# Mutating a minibinder against a DUF2622 domain-containing protein

The target is a DUF2622 domain-containing protein from the Parcubacteria group.

Target sequence: MSNYTVRVELHSAQYNPDFEILHSAMQNEGFSKLITSDNGKIYHLPRGEYTISTSENRSQVLKTTQRAVQKTGESAEILVTESAGRTWDGLSEKK

Starting binder sequence: MSDKEILEKVFEKYYDELLEEAKKAKTMKDVLWIVYYIIAEALKEEEGMDEYEVSDAISDNANPVFLGYLKKIAKEAGFKNAEEFIKRLQ

Computed backbone of the complex, before any changes:
Amino acid sequence: MSNYTVRVELHSAQYNPDFEILHSAMQNEGFSKLITSDNGKIYHLPRGEYTISTSENRSQVLKTTQRAVQKTGESAEILVTESAGRTWDGLSEKK
Amino acid sequence: MSDKEILEKVFEKYYDELLEEAKKAKTMKDVLWIVYYIIAEALKEEEGMDEYEVSDAISDNANPVFLGYLKKIAKEAGFKNAEEFIKRLQ
Repeated sequence: MSNYTVRVELHSAQYNPDFEILHSAMQNEGFSKLITSDNGKIYHLPRGEYTISTSENRSQVLKTTQRAVQKTGESAEILVTESAGRTWDGLSEKK
Repeated sequence: MSDKEILEKVFEKYYDELLEEAKKAKTMKDVLWIVYYIIAEALKEEEGMDEYEVSDAISDNANPVFLGYLKKIAKEAGFKNAEEFIKRLQ
């Protein structure tokens, strides 16, 4: 099992609705727009960022992301990173 | 009250405005923008939601309440391609 962080930047985005479609499509593929800290608190990742834990490799994660992006009808820049760890500041806690 | 119940309440409250504005739209994408914008603002104003909470309510689990109302409004506004457009989103 590997942790991946995926950044999606939609081109020609009509903001908000296109990101809502993206969020739903990514969730359907097993990605999350949320991240959990060591103390159990849950935070929203920045818009366009997702995480997944999977046995698939980087190329497979990219193809899965491309499938989700296709649902928006927009092109995108996609970066898939196999994450050794994540740390953050300033994220909005999920209530 | 669940996100489903909140969303249903807001859709029902703003239904006539949503339909009136949707009839002015030229494309299904315009209808999506209209519905999203009005509902998102209503959630912020009436439920005190921030942008992340609005996104949770609208997008989580391909929210069938949102898509169901979007389809209903689009069909009533005269968009014959509403079903096909929404199917592509899923």

Every structure and binding outcome here is a computed prediction, and nothing has been measured.

## Y52I and D56T

What do Y52I and D56T do to the strength of the complex?

Result: They are predicted to weaken it.

Both mutations put branched side chains on the binder's third helix, removing an aromatic ring and a negative charge. Neither the starting design nor the mutant settles convincingly on the target, so contacts cannot explain the decline. The starting design remains the running best.

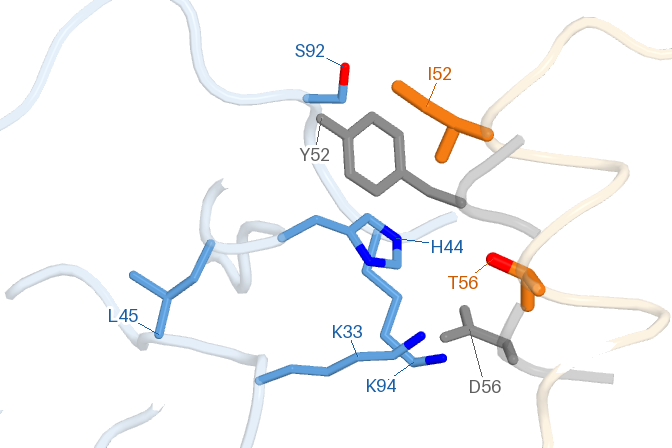
Y52I and D56T with target Lys33, His44 and Lys94, showing old side chains in gray, new ones in orange and target residues in blue. Here and below, any dashes link polar atoms that lie close in one sampled model; the text counts only contacts that most of the models share.

## Y36R, E53R and A62Q

True or false: the Y36R, E53R, A62Q mutant would outperform the running best in binding the target.

Result: False, it is predicted to underperform.

The binder gains arginines on its second and third helices and a glutamine in a loop, becoming more positive. Its placement on the target is still uncertain, leaving no reliable contacts to interpret.

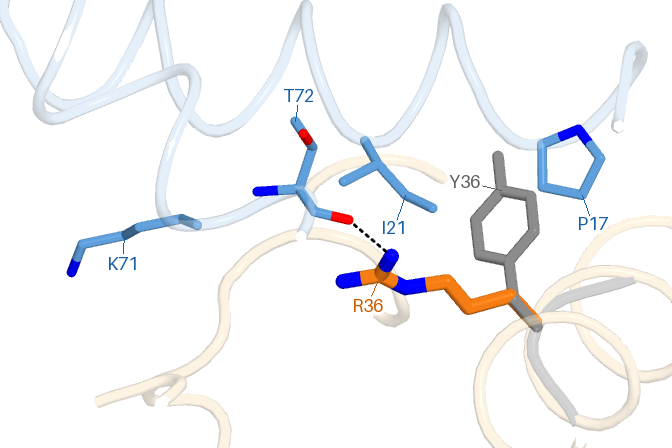
Y36R with target Pro17, Ile21 and Lys71, the old binder laid onto the new pose.

## Y36F, Y52L and L67F

Do Y36F, Y52L and L67F make the binder–target association less stable?

Result: No, the predicted association becomes far more stable.

A well-defined binding mode appears. On the binder's second helix, Phe36 rests against target Pro17 and Glu20, and on its third, Leu52 meets target His44. Binder Phe67, on the fourth helix, makes no consistent contact with the target.

Proline and histidine rings offer surfaces that nonpolar side chains can cover, which may help, but no single mutation can take the credit. All three carry forward into the new running best.

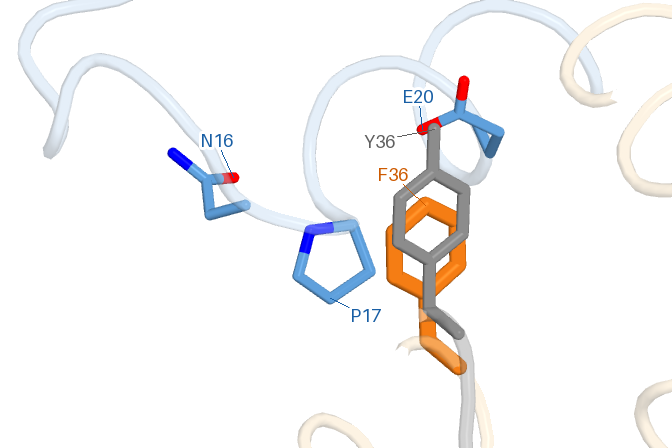
Y36F with target Asn16, Pro17 and Glu20.

## F36N and F67Q

Is the interaction with the target likely to be reinforced by F36N and F67Q?

Result: No, it is likely to be badly undermined.

Two binder rings become polar amides, and the model can no longer place the binder reliably. Asn36 is probably too small and polar to cover target Pro17 as Phe36 does. Gln67 could also disturb the binder's own fold.

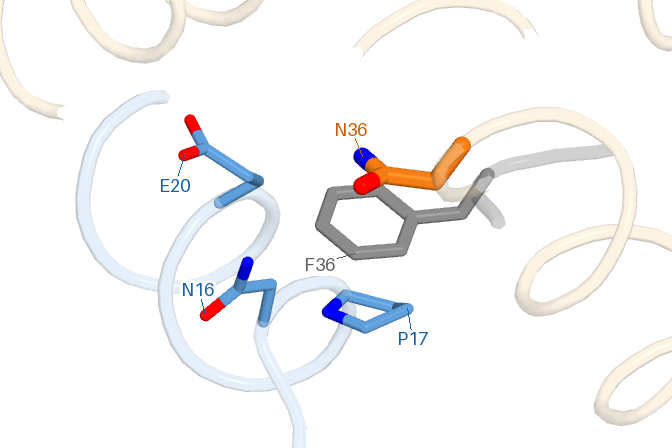
F36N with target Asn16, Pro17 and Glu20.

## S59T and L89F

How does the S59T, L89F mutant stack up against the running best on binding?

Result: Far behind it in the prediction.

Binder Ser59, on the third helix, fits against target Glu20 and His23. Thr59 instead hydrogen-bonds to Glu20 and touches target Lys33. On the binder's fifth helix, Phe89 keeps leucine's contact with target Ile21, reaches Lys71 and adds a backbone hydrogen bond with Asn28.

Elsewhere, binder Leu32 slides from target Pro17 to Ile21, binder Ile58 leaves Glu20, and binder Asp60 switches its salt bridge from target Lys33 to Lys94. The added bulk seems to push the binder into a poorer fit.

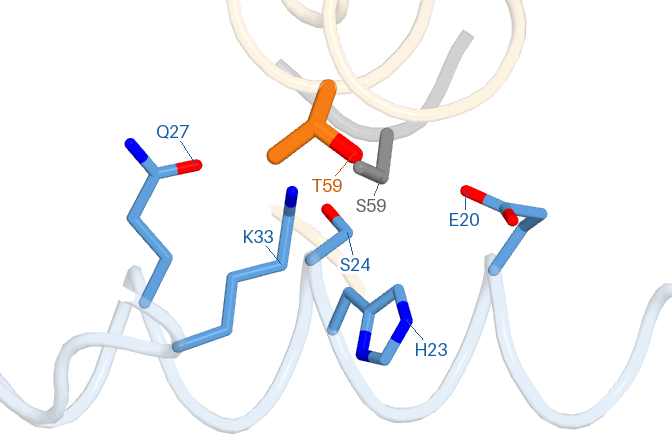
S59T with target Glu20, His23 and Lys33.

## F36M and Y37L

What do F36M and Y37L do to the strength of the complex?

Result: They weaken the modelled complex greatly.

Binder Met36 still reaches target Pro17 and Glu20, while neighboring Leu37, like the tyrosine it replaces, has no lasting target contact. Binder Ser59 loses touch with Glu20. A flexible methionine may support this patch less well than a flat ring, though Y37L could contribute too.

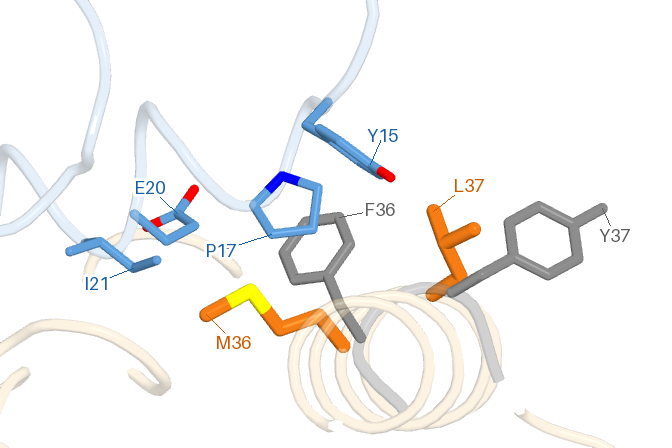
F36M and Y37L with target Tyr15, Pro17 and Glu20.

## D56E and L89M

True or false: the D56E, L89M mutant would bind the target better than the running best.

Result: False, it is expected to do far worse.

Binder Asp56 forms salt bridges with target Lys33 and Lys94, and both hydrogen-bonds to and leans against target His44. Binder Leu89 touches target Ile21. With both replaced, the binding mode becomes uncertain. Glutamate keeps the charge, but its extra carbon may carry the carboxylate past the spot where those partners meet.

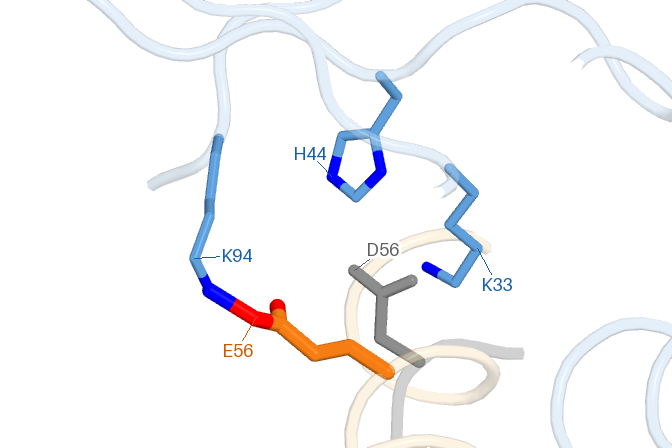
D56E with target Lys33, His44 and Lys94.

## D30E and L89M

Do D30E and L89M make the association less stable?

Result: No, the computed association becomes more stable.

Binder Met89 lies against target Ile21, as leucine does. Position 30, on the binder's second helix, has no regular target partner before or after, so the contacts do not explain the gain. Glutamate does favor helices more than aspartate, and methionine may adapt better to Ile21.

Both mutations join the running best. Since L89M is acceptable here, D56E is the likelier cause of the previous loss.

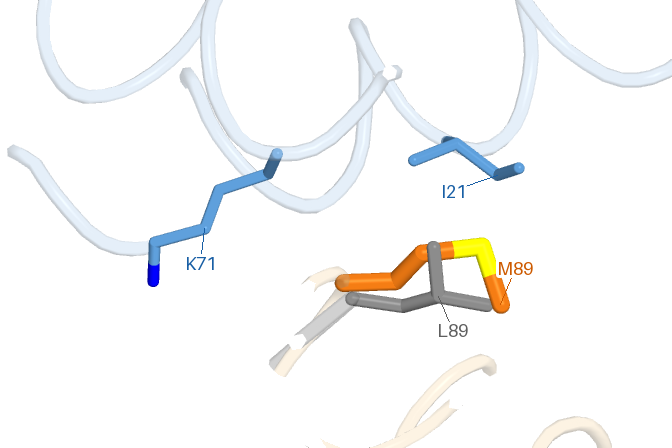
L89M with target Ile21 and Lys71.

## W33N and S55N

Are W33N and S55N likely to reinforce the interaction?

Result: No, they are predicted to undermine it severely.

In the running best, binder Trp33 covers target Pro17 and binder Ser55 hydrogen-bonds to target Glu20. The mutant has no dependable placement. Asparagine offers little of tryptophan's nonpolar surface, and it may be too long to reproduce serine's hydrogen bond.

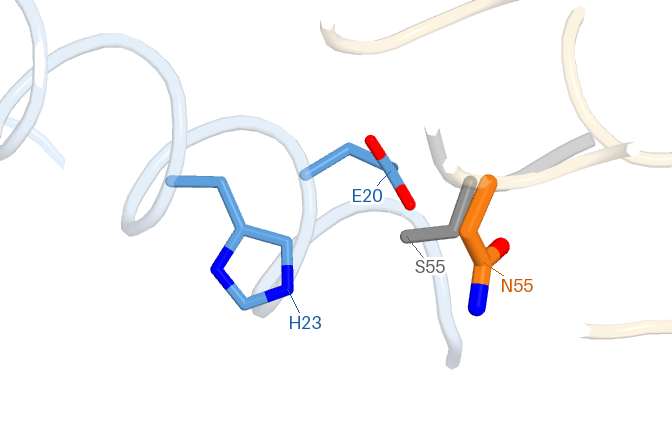
S55N with target Glu20 and His23.

## W33I and D56G

How does the W33I, D56G mutant compare with the running best on binding?

Result: It is predicted to fall far behind.

Binder Ile33 only grazes target Pro17. Gly56 gives up aspartate's links to target Lys33, Lys94 and His44, keeping just a faint touch on Lys33, and binder Ser59 leaves target Glu20. Both the nonpolar patch and the charged one are stripped back, so either could explain the drop. Glycine also tends to destabilize helices.

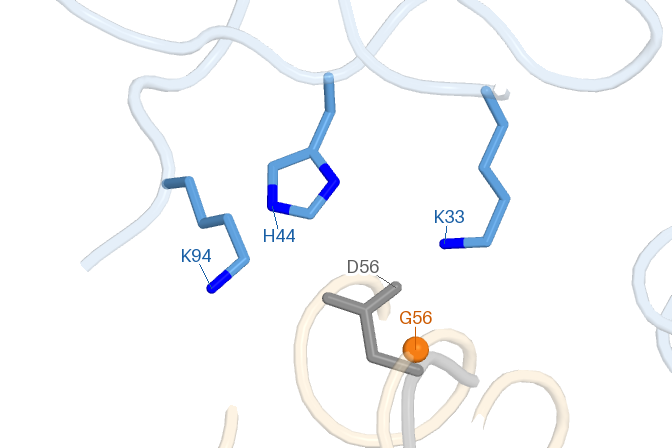
D56G with target Lys33, His44 and Lys94.

## L32S, D56N and S59D

What do L32S, D56N and S59D do to the strength of the complex?

Result: They sharply reduce its predicted strength.

No trustworthy binding mode remains, and each mutation has a plausible cost. Binder Ser32 lacks the nonpolar bulk that leucine sets against target Pro17 and Ile21. Binder Asn56 has no charge to pair with target Lys33 and Lys94. Binder Asp59 would put a negative charge beside target Glu20.

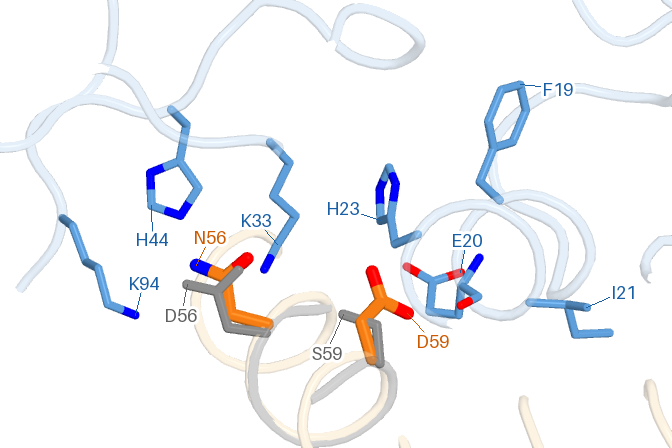
S59D and D56N with target Glu20, His23, Lys33, His44 and Lys94, the mutant laid onto the earlier design's pose.

## F36M and A62G

True or false: the F36M, A62G mutant would outperform the running best.

Result: False, its predicted binding is far poorer.

The binder loses its ring against target Pro17 and Glu20, along with the Ala62 methyl group that brushes target Ser24. Its placement becomes unreliable. This second loss with Met36 suggests that the ring matters, although glycine may also loosen the loop.

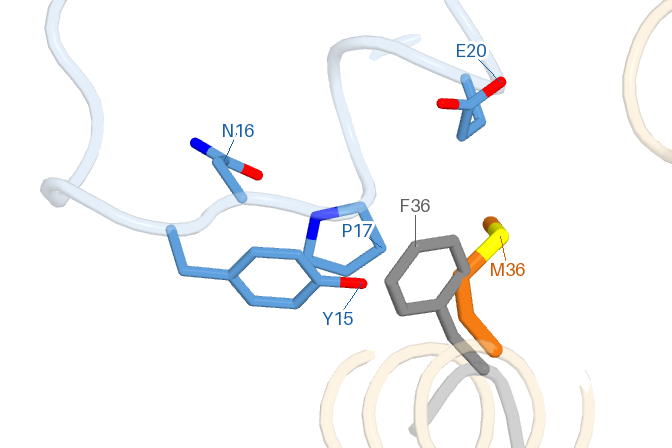
F36M with target Asn16, Pro17 and Glu20.

## Y15F, F36Y and M89I

Do Y15F, F36Y and M89I make the association less stable?

Result: No, predicted stability is about the same.

Binder Tyr36 keeps the ring contacts with target Pro17 and Glu20 and adds a hydrogen bond to Glu20. Binder Ile89 still touches target Ile21, and position 15, on the binder's first helix, has no steady partner either way. The new bond may be worth little, or another mutation may offset it. The running best is unchanged.

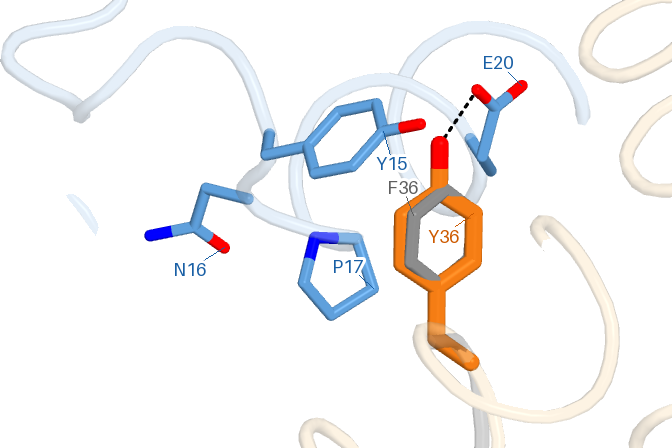
F36Y with target Asn16, Pro17 and Glu20.

## F36Y, L52Y and M89I

Is the interaction likely to be reinforced by F36Y, L52Y and M89I?

Result: No, it is likely to be heavily undermined.

Binder Tyr52 keeps leucine's contact with target His44 and extends to Ser92, while binder Ile89 touches target Ile21 and Lys71. Binder Tyr36 stays on target Pro17 and Glu20 but makes no hydrogen bond, and binder Ser59 gains one to Glu20.

The previous mutant shares F36Y and M89I and ties, so suspicion falls on L52Y, though Y15F also differs. A tyrosine may be too bulky beside His44.

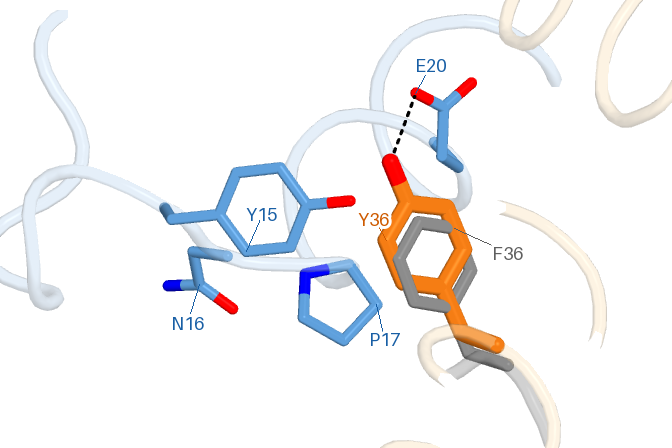
F36Y with target Asn16, Pro17 and Glu20.

## Y14H, E53D and M89I

How does the Y14H, E53D, M89I mutant stack up against the running best?

Result: Behind it on predicted binding.

Binder Asp53 forms a salt bridge with target Lys95, which Glu53 only skims. Binder Ile89 keeps the contact with target Ile21, and binder position 14 has no consistent partner before or after. The contacts do not account for the decline. A salt bridge to the target's last residue, which is probably mobile, may add little.

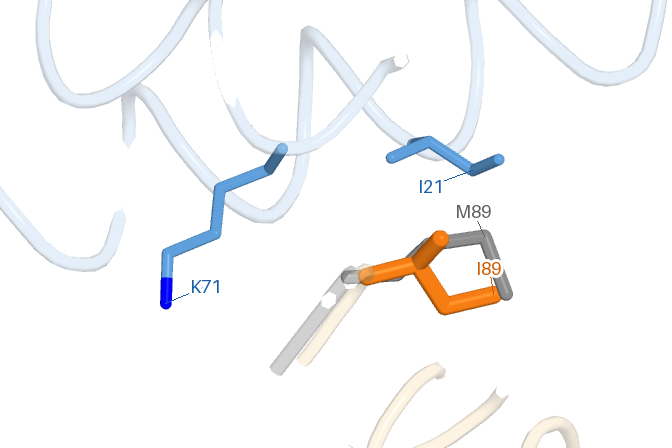
M89I with target Ile21 and Lys71.

## F36V and R88L

What do F36V and R88L do to the strength of the complex?

Result: They are predicted to weaken it greatly.

Binder Val36 still touches target Pro17 and Glu20, but binder Leu32 loses Pro17 and binder Ser59 loses Glu20. Binder Lys29 gains a hydrogen bond to the backbone of target Thr72. Binder Leu88, like the arginine before it, only brushes target Lys71. Valine may be too small to hold the surrounding contacts in place, although its effect is not isolated.

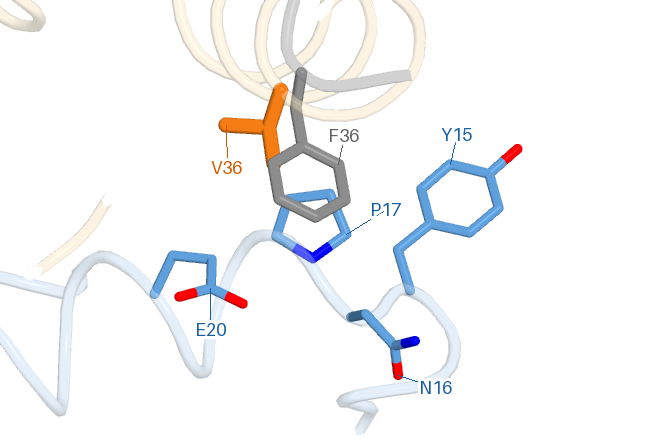
F36V with target Pro17 and Glu20.

## D60E and F67S

True or false: the D60E, F67S mutant would bind better than the running best.

Result: False, it is expected to bind much less well.

Binder Glu60 pairs with target Lys94, whereas Asp60 pairs with Lys33. Binder Ile58 and Ser59 both leave target Glu20, and Ser59 also leaves His23. The longer acid may shift the third helix. Alternatively, binder Phe67 may support the fold in a way serine cannot, since neither steadily touches the target.

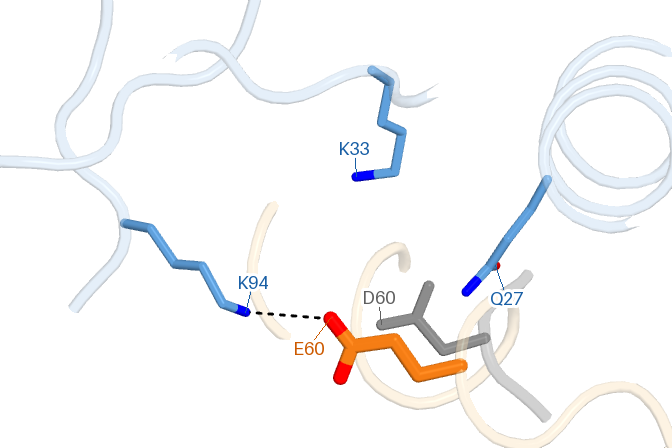
D60E with target Lys33 and Lys94.

## F36Y and A62M

Do F36Y and A62M make the association less stable?

Result: No, the modelled association becomes more stable.

Binder Tyr36 retains target Pro17 and Glu20, adds contact with Asn16 and hydrogen-bonds to Glu20. Where binder Ala62 hardly reaches target Ser24, Met62 stretches across Glu20, Ile21 and Ser24.

The long nonpolar side chain plausibly fills a gap along this target helix. F36Y has not brought a gain in earlier combinations, which points toward Met62, though the two may cooperate. Both enter the running best.

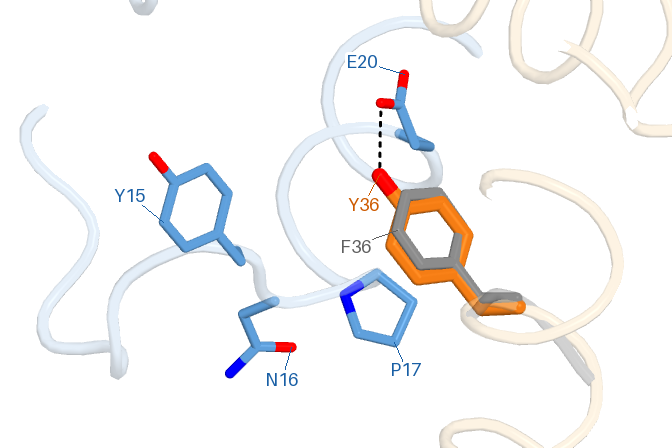
F36Y with target Asn16, Pro17 and Glu20.

## W33Y, S59M and Q90R

Are W33Y, S59M and Q90R likely to reinforce the interaction?

Result: No, they are predicted to undermine it substantially.

Binder Trp33 spans target Tyr15, Asn16 and Pro17. Tyr33 keeps only Pro17 and adds a hydrogen bond to target Asp18. Binder Met59 leaves target Glu20 and lies along His23, Ser24 and Gln27, while binder Arg90 makes a backbone hydrogen bond with target Lys71.

Elsewhere, binder Tyr37 gains target Pro17 and binder Asp60 bridges to Lys94, but binder Leu32 trades Pro17 for Ile21, Ile58 loses Glu20 and Met62 loses Ile21. The shift resembles that seen with Thr59, suggesting that bulk at position 59 displaces the binder.

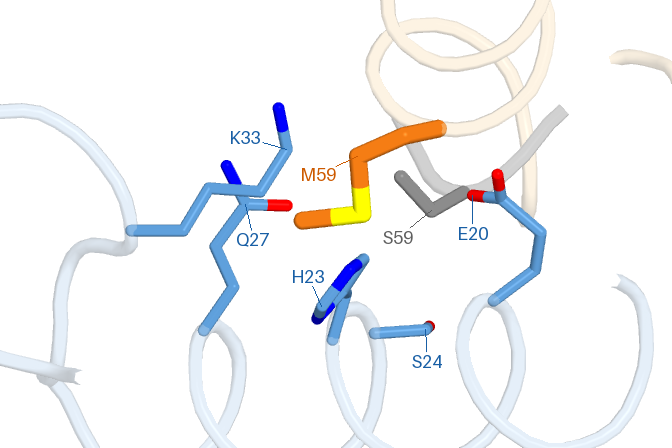
S59M with target Glu20, His23, Ser24 and Gln27.

## What this target wants from a binder

The best design overall is the F36Y, A62M mutant, predicted to bind far better than the start and with a confidently modelled interface. It carries D30E, Y52L, A62M, L67F and L89M, with position 36 back at its original tyrosine.

Final binder sequence: MSDKEILEKVFEKYYDELLEEAKKAKTMKEVLWIVYYIIAEALKEEEGMDELEVSDAISDNMNPVFFGYLKKIAKEAGFKNAEEFIKRMQ

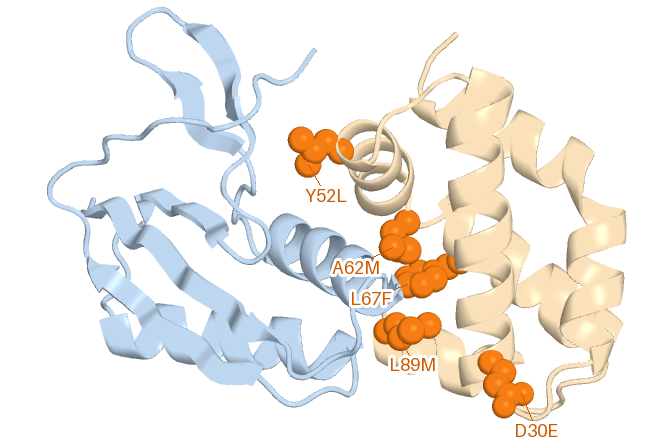
The final complex, with the target pale blue, the binder pale orange and side chains that differ from the start as orange spheres.

The predictions favor broad nonpolar cover around target Pro17, supplied by binder Leu32, Trp33 and an aromatic ring at position 36, either phenylalanine or tyrosine. They also favor nonpolar side chains against target Ile21, here binder Met62 and Met89, and a modestly sized Leu52 against target His44.

Around target Glu20, they favor small serines at binder positions 55 and 59, with Ile58 alongside. The target's lysines suit acidic partners. Binder Asp56 links Lys33, Lys94 and His44, Asp60 pairs with Lys33, and Asp50 and Glu53 meet Lys95. Binder Lys29 supplies the opposite charge for target Glu74.

The predictions disfavor losing the ring at binder position 36, replacing Trp33 or Asp56, enlarging Ser55, Ser59 or Asp60, restoring tyrosine at 52 and making Phe67 polar. Every mutant combines mutations, so these preferences are inferences. They do show that a new hydrogen bond or salt bridge is no assurance of better predicted binding, especially when existing packing is lost.